The target is a DUF4390 domain-containing protein from Pseudomonadota.

Target sequence: MLNLQNKLGIIFLIALLANPGFTEFSINYAETSLIDGIYVLDAELNFHLTEVAIEALQNGVSLPLVFTTVIERNRWYLWNKTVVTIKQPYELKYYALSRQYGLKNLTTDTQENFAYLEAAIDYLNKVKDLPLLGQQKLTDSPDEYWVYLQIHLDIESLPVPLRPIAHLSSQWRLSSSWYSCPLQP

Starting minibinder sequence: DDEDEAALVEATRLFIRLRATGDVDESRSLADQLAVLRDSVSDDIRDIVSQVYETAREIVEEKEQQ

Co-folded model of the target and the binder:
């Protein structure tokens, strides 16, 4: 009895002391639809950079940003099975000579340039018709499948001396909670 | 800790400016400021700031050879 009340009090205190899921990154919404036999994702991301991250960017430090999408199948007898993992790494860089922000999609090796930072971030935040999974690849009803999204700054891609700082500083631990939605037509 | 967080931010700012500058004298001055910061920080983060300083010295030495 006494140990149970102390354990509940400790758990509650730890939850209050833990940074309660407030991160600089978030996901505003996500939904799927079925277009021509392919499930696609629409989402609104929120890559909200800190002042220190912006300062580093403007001084020539590339910012490695990652959008992760995971589809899992729920199984009543086991843990969920991962069906698809899609990681979309981006590199955000400031070009001082041209005074432009370059956003490079490292999957396609294509780059978009923007006159100001907010335009680059708005472009990155907008996800439209992202292909996830062909309908024919489902082995169970769609009701058994869930989509999980997360965005983060990839600390391990920063310049080496900044990595230990990035693990300790709230200015660099930029990530979102996992966002979930069902796979729906 | 607020003081440790401020010191990590300062170390970051000194390092990114040192890395970005083309002026060797400025690079040396920024490295010297990192050394002062290293000596002033708490035990909890001194090793981290020391590693930043050591990398900053390597960069200065490379610039001096140019």
């Amino acid at each position: 009895m006494l140990n149970l009340q102390n354990k509940l009090g400790i758990i509650f205190l730890i939850a209050l002391l833990a940074n309660p899921g407030f991160t600089e990154f978030s996901i505003n919404y996500a939904e799927t639809s079925l277009i021509d036999g392919i499930y696609v994702l629409d989402a609104e991301l929120n890559f909200h950079l800190t002042e220190v991250a912006i300062e580093a960017l403007q001084n020539g430090v590339s910012l490695p940003l990652v959008f992760t999408t995971v589809i899992e199948r729920n199984r009543w007898y086991l843990w969920n099975k991962t069906v698809v993992t899609i990681k979309q790494p981006y590199e955000l860089k400031y070009y001082a000579l041209s005074r432009q922000y370059g956003l490079k999609n490292l999957t396609t090796d294509t780059q978009e340039n923007f006159a100001y930072l907010e335009a680059a971030i708005d472009y990155l935040n907008k996800v439209k018709d992202l292909p996830l999974l062909g309908q024919q690849k489902l082995t169970d009803s769609p009701d058994e499948y869930w989509v999980y999204l997360q965005i983060h700054l990839d600390i391990e891609s920063l310049p080496v001396p900044l990595r230990p700082i990035a693990h300790l500083s709230s200015q660099w631990r930029l990530s979102s909670s996992w966002y979930s939605c069902p796979l729906q037509p | 800790d607020d003081e440790d967080e401020a010191a990590l931010v300062e170390a970051t700012r000194l390092f990114i400016r040192l890395r970005a500058t083309g002026d060797v004298d400025e690079s040396r001055s920024l490295a010297d400021q990192l050394a002062v910061l290293r000596d002033s920080v708490s035990d909890d983060i001194r090793d981290i700031v020391s590693q930043v300083y050591e990398t900053a010295r390597e960069i200065v030495e490379e610039k001096e050879q140019q």

All structures here are predicted, and the binding outcomes are computed from them rather than measured.

Is the E5F, F15K variant a gain, a loss or neutral for binding relative to the parent, meaning the best design so far?

Prediction: A large loss. In the parent's first helix, E5 hydrogen-bonds to target S169 and S170, and F15 rests against target P161 and L162. The variant cannot be placed reliably. Phenylalanine cannot make those hydrogen bonds and lysine brings charge to a nonpolar patch, so either swap could be responsible.

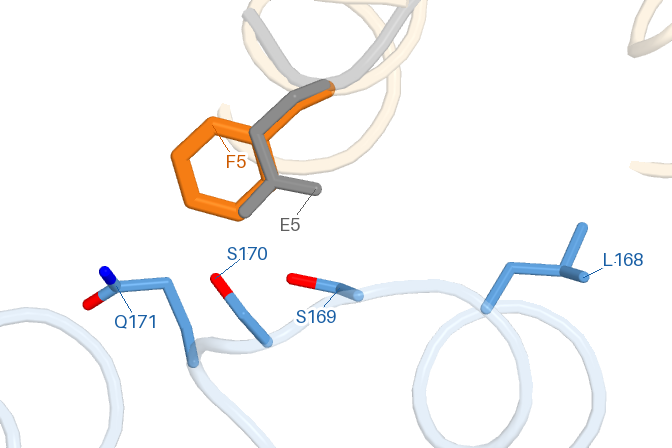
E5F laid onto the parent's pose near target S169 and S170, with the old side chain gray, the new one orange and target residues blue. Dashes in these pictures mark polar contacts in a single prediction; the text goes by what most predictions agree on, which may be fewer bonds.

Would the I48V, Q51L variant bind the target less well than the parent?

Prediction: No, about as well, so the parent stays. Both swaps sit in helix 3. Position 48 keeps target P164 but trades L168 for I165, which binder V52 now also reaches. L51 settles against target P164, which glutamine only grazed. This nonpolar surface seems to accept some rearrangement without rewarding it.

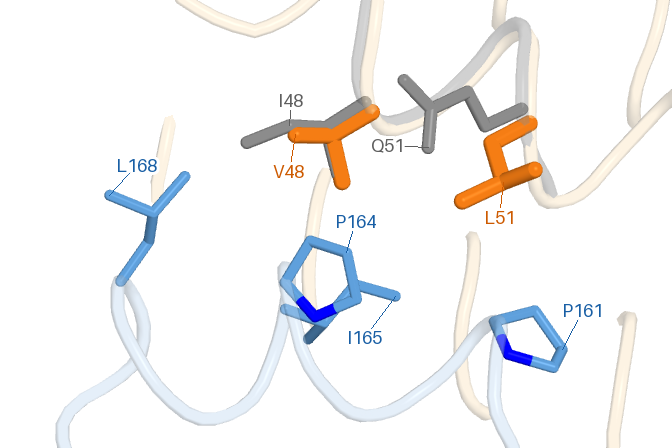
I48V and Q51L beside target P164, I165 and L168.

Would the R19H, A20P variant be preferred over the parent for engaging the target?

Prediction: No, the parent binds far better. In helix 1, R19 brushes target G60, V61 and P159, whereas histidine makes no lasting contact. P20 meets target N59 as alanine did. Proline may distort the helix, or the arginine may matter more than its light contacts suggest.

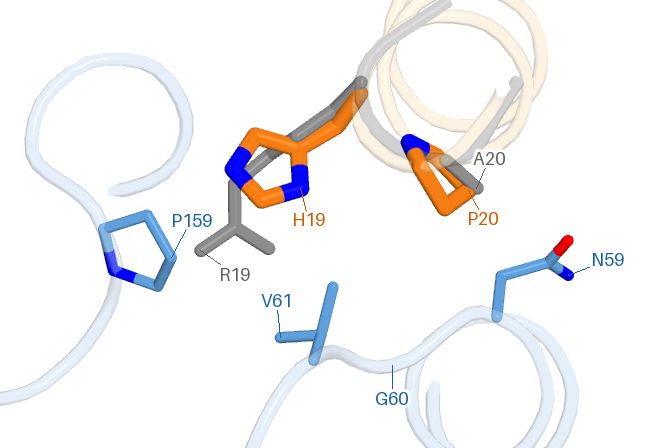
R19H and A20P near target N59, G60, V61 and P159.

Is complex formation with the target favored or disfavored by R19V with I59M?

Prediction: Strongly disfavored. Valine also loses the arginine's light contacts, while binder position 59, in helix 3, has no steady contact before or after. Binder I48 gains target I165, to no net benefit. Suspicion falls on losing R19, although the methionine could disturb the binder's own core.

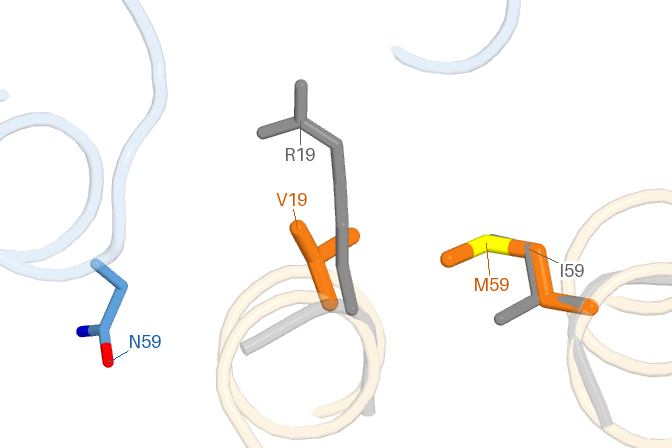
R19V and I59M near target N59, with the old binder laid onto the new pose.

Is the L8V, F15G variant expected to improve on the parent?

Prediction: No, it is a large step backward, with no dependable binding pose. In helix 1, L8 lies against target I165 and L168, and F15 covers target P161 and L162. Both swaps remove nonpolar bulk that probably anchors the helix, and glycine also tends to destabilize helices.

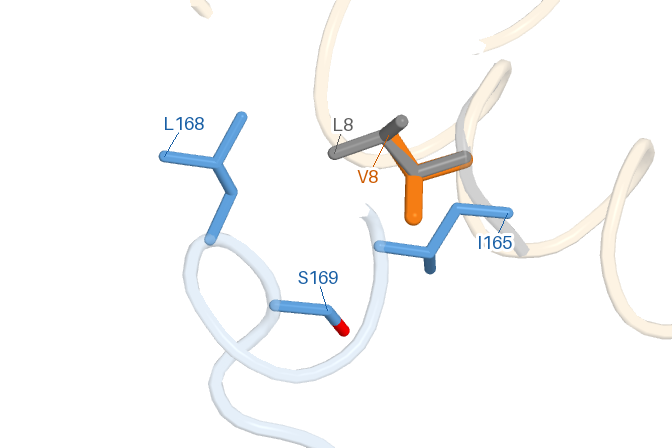
L8V laid onto the parent's pose near target I165 and L168.

Does the T12L, R19D variant count as a gain, a loss or neutral for binding?

Prediction: A large loss, and its position on the target is uncertain. The parent's T12, midway along helix 1, touches target W172, where a larger leucine may not fit. Aspartate meanwhile replaces the long, positive R19 with a short, negative side chain. The two effects cannot be separated.

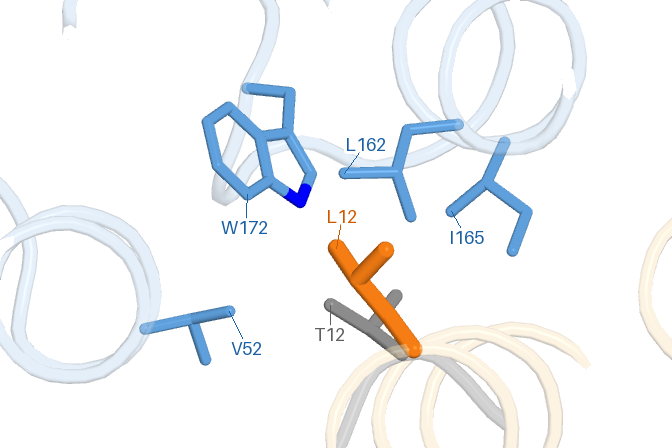
T12L laid onto the parent's pose near target L162, I165 and W172.

Would the V9M, I16H variant bind less well than the parent?

Prediction: Yes, far less well, and no trustworthy pose emerges. On helix 1, V9 meets target V52, and I16 meets target E55 and A56. A long methionine or a polar histidine ring may fit poorly where these compact, branched side chains face the target's helix.

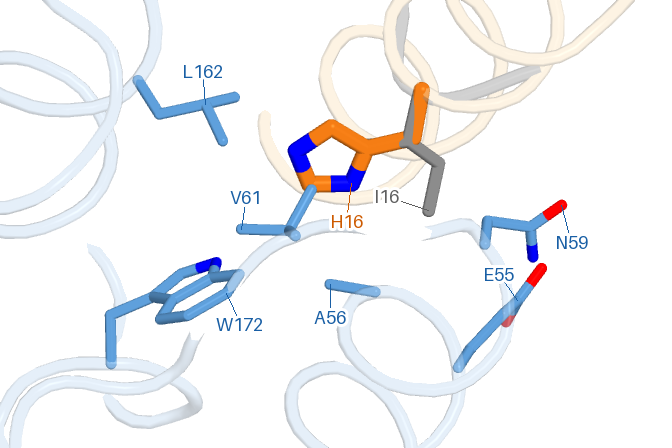
I16H laid onto the parent's pose near target E55 and A56.

Would the F15V, A20L variant be preferred over the parent?

Prediction: No, the parent binds far better. V15 still touches target P161 and L162, and L20 still touches target N59. Elsewhere, binder I16 loses target E55, while binder L8 and V52 gain target S169 and I165, respectively. Keeping the same partners may not be enough: valine offers less surface than an aromatic ring, and leucine may crowd alanine's spot.

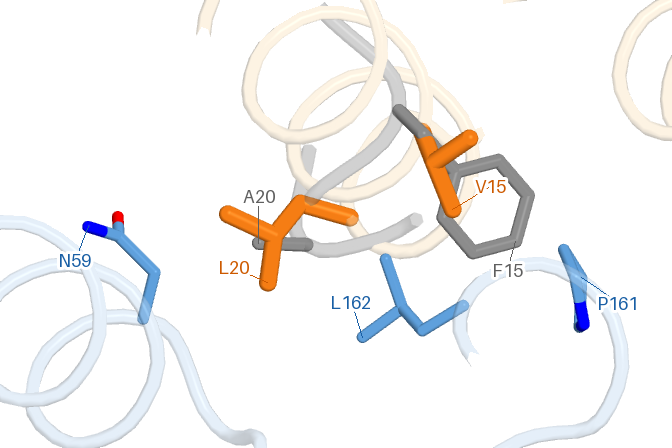
F15V and A20L beside target N59, P161 and L162.

Do E5L and I16T together favor or disfavor complex formation?

Prediction: They strongly disfavor it, leaving no reliable pose. Leucine cannot reproduce E5's hydrogen bonds to the target serines. Threonine keeps the branching of I16 but brings a hydroxyl to a position that rests against target A56. Either change could weaken the hold of helix 1.

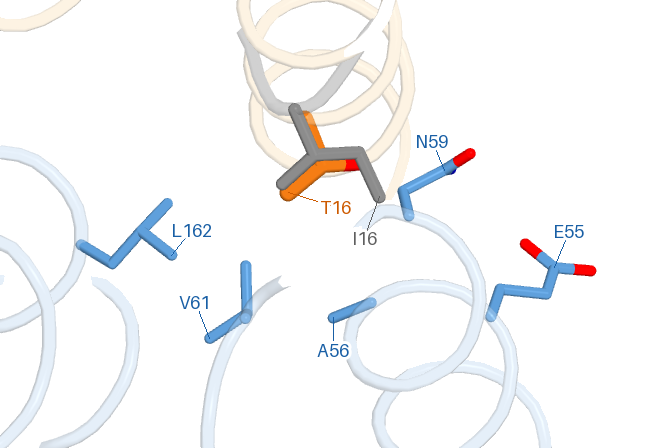
I16T near target E55, A56 and V61.

Is the E5S, A11N variant predicted to be an improvement on the parent?

Prediction: No, it is much worse, and its docking is uncertain. Serine can hydrogen-bond but may be too short to reach target S169 and S170 as glutamate does. A11, also in helix 1, only skims target I165, an unpromising neighbor for a larger, polar asparagine.

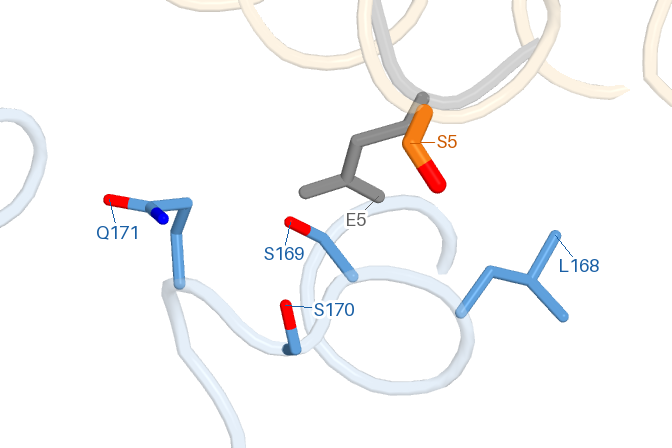
E5S near target S169 and S170.

How would you label the F15W, I16V variant for binding: gain, loss or neutral?

Prediction: A gain, and it becomes the parent. W15 keeps target P161 and L162 and adds P159. V16 keeps target A56, releases E55 and picks up N59 and V61. Prolines stack well against aromatic rings, so the broader tryptophan plausibly covers this patch better, while valine stays nonpolar and may let the helix settle closer. The credit belongs to the pair.

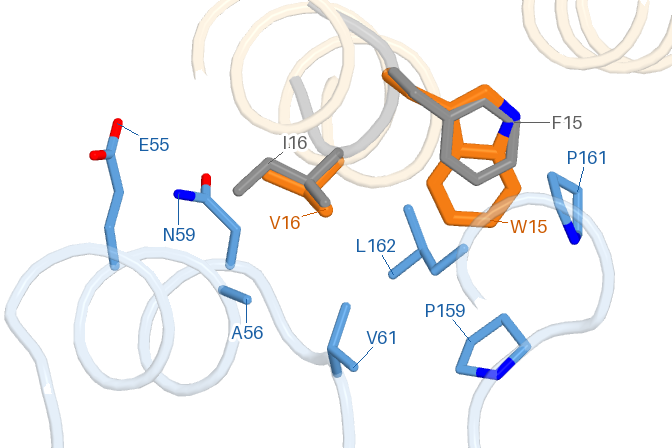
F15W and I16V among target A56, N59, V61, P159, P161 and L162.

Would the V9T, T55D variant bind less well than this new parent?

Prediction: No, it would bind better, and both swaps are carried forward. Where valine pressed against target V52, T9 only brushes V52 and Q171. In helix 3, D55 touches target P161 just as threonine did. More polar side chains may suit these spots, but the contacts do not explain the gain.

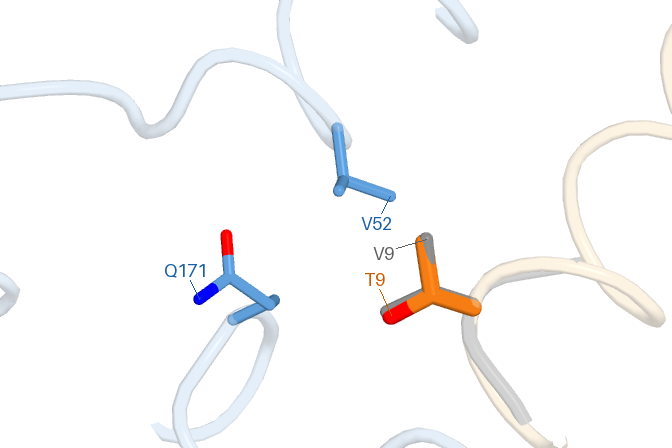
V9T near target V52 and Q171.

For engaging the target, would the E5I, L8Q variant be preferred over the parent?

Prediction: No, the parent binds far better. Its E5 hydrogen-bonds to both target serines and to the backbone of S170, whereas isoleucine makes no stable contact. Q8 merely grazes target I165 and L168, where leucine sat firmly against I165. The pair appears to put nonpolar and polar chemistry each where the other is needed.

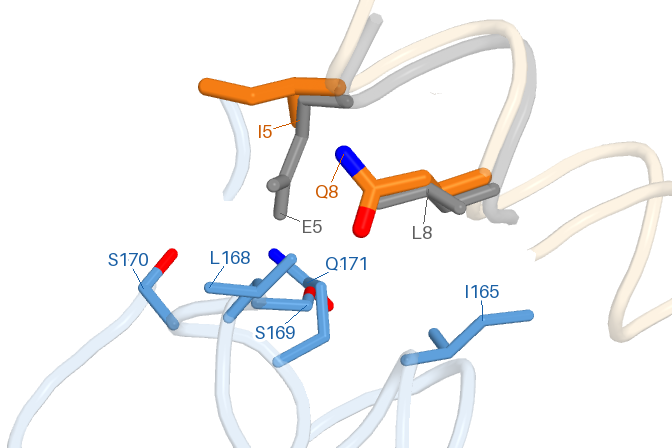
E5I and L8Q near target I165, L168, S169 and S170.

Is complex formation favored or disfavored by R13L with D55S?

Prediction: Neither, so the parent is kept. In helix 1, L13 still touches target E55 but loses arginine's salt bridge, and binder R17 forms one with E55 instead. S55 keeps the contact with target P161. The neighboring arginine may be compensating, and binder position 55 does not seem to need a charge.

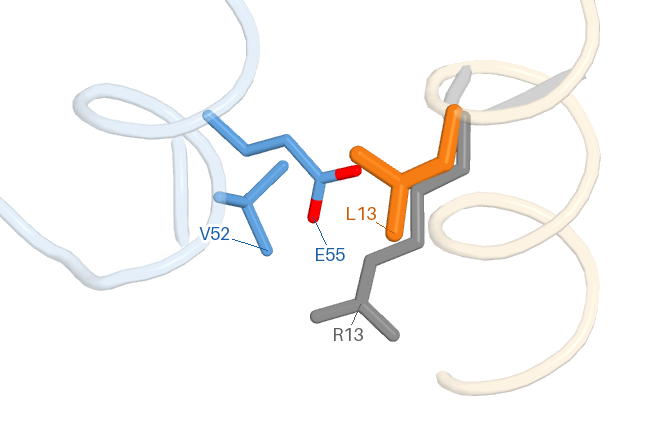
R13L beside target V52 and E55.

Would you expect the R17F, A20G variant to improve on the parent?

Prediction: No, it is a step backward. On helix 1, R17 only skims target N59, while F17 lies against both E55 and N59. Glycine, however, gives up A20's contact with N59. A ring on these polar residues may be a poor trade for that methyl group and for alanine's support of the helix.

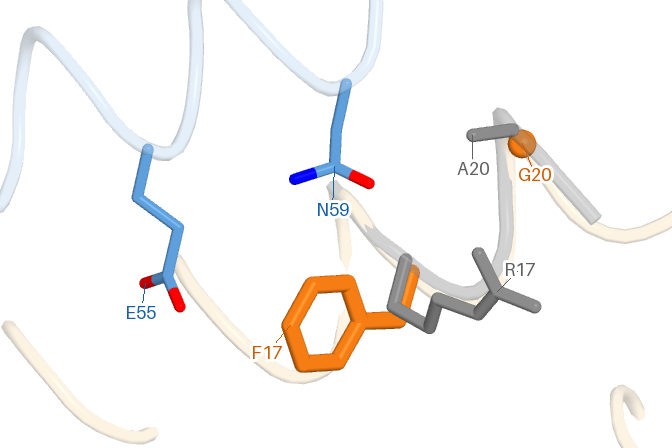
R17F and A20G near target E55 and N59.

Is the E5Q, I48F variant a gain, a loss or neutral for binding?

Prediction: A large loss. Q5 still hydrogen-bonds to target S170 and its backbone, and adds the backbone of L168, but loses S169. F48 keeps target P164 and L168, and binder V52 gains target I165. With so much retained, the cause is unclear: glutamate's charge may strengthen its hydrogen bonds, or phenylalanine may be too bulky.

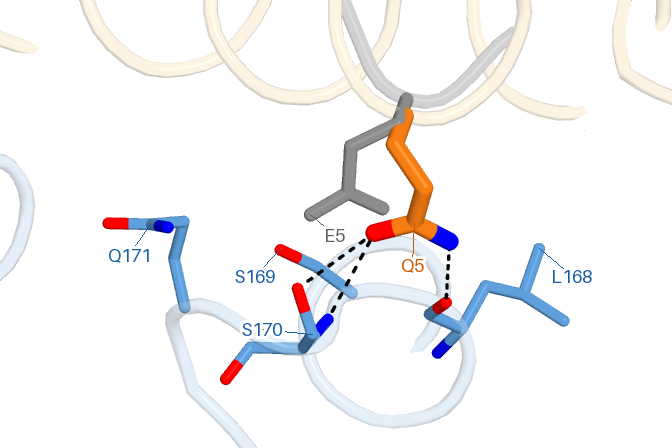
E5Q beside target L168, S169 and S170.

Would the R13H, R19A variant bind less well than the parent?

Prediction: Yes, far less well. H13 still touches target E55, with a hydrogen bond replacing the salt bridge. In this parent, R19 hydrogen-bonds to the backbone of target G60, and alanine loses touch altogether. Since R13 was replaced earlier without a net cost, R19 is the likelier cause, though neither swap is tested alone.

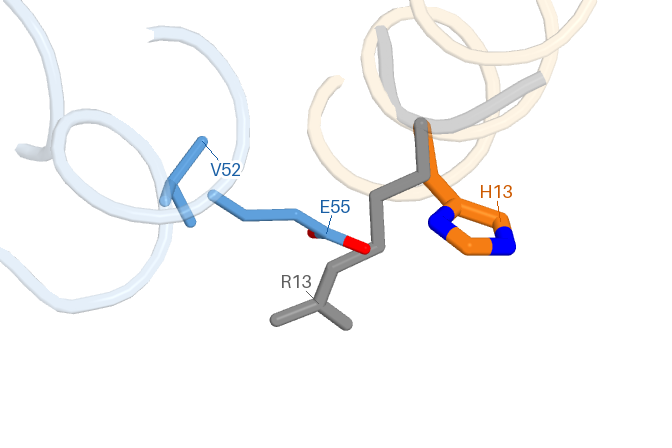
R13H beside target V52 and E55.

The best design overall carries V9T, F15W, I16V and T55D. It has a confidently modelled interface and is predicted to bind far better than the start.

Final sequence: DDEDEAALTEATRLWVRLRATGDVDESRSLADQLAVLRDSVSDDIRDIVSQVYEDAREIVEEKEQQ

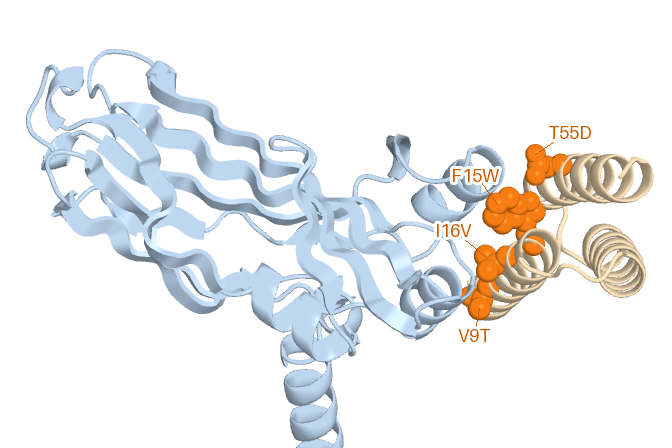
The final complex, with the target pale blue, the binder pale orange and side chains that differ from the start as orange spheres.

Every variant pairs two swaps, so what this target wants from any single position remains an inference. The predictions favor an interface carried mainly by binder helix 1, with a nonpolar middle: a broad aromatic at 15 over target P159, P161 and L162, a compact nonpolar residue at 16 against A56, N59 and V61, and leucine at 8 against I165. Threonine at 12 by target W172 and alanine at 20 by target N59 are best kept.

At either end, the predictions favor long, charged side chains: E5 for the target's S169–S170 loop and R19 for its G60 backbone. They also favor a positive charge within reach of target E55, from binder position 13 or 17, and accept threonine at 9. Helix 3 contributes a modest aliphatic side chain at 48 against target P164 and a small polar one at 55 beside target P161.

The predictions disfavor every variant that replaces E5, R19 or A20, loses the aromatic ring at 15, shrinks L8 or makes it polar, puts a polar residue at 16, or brings a bulky ring to 48.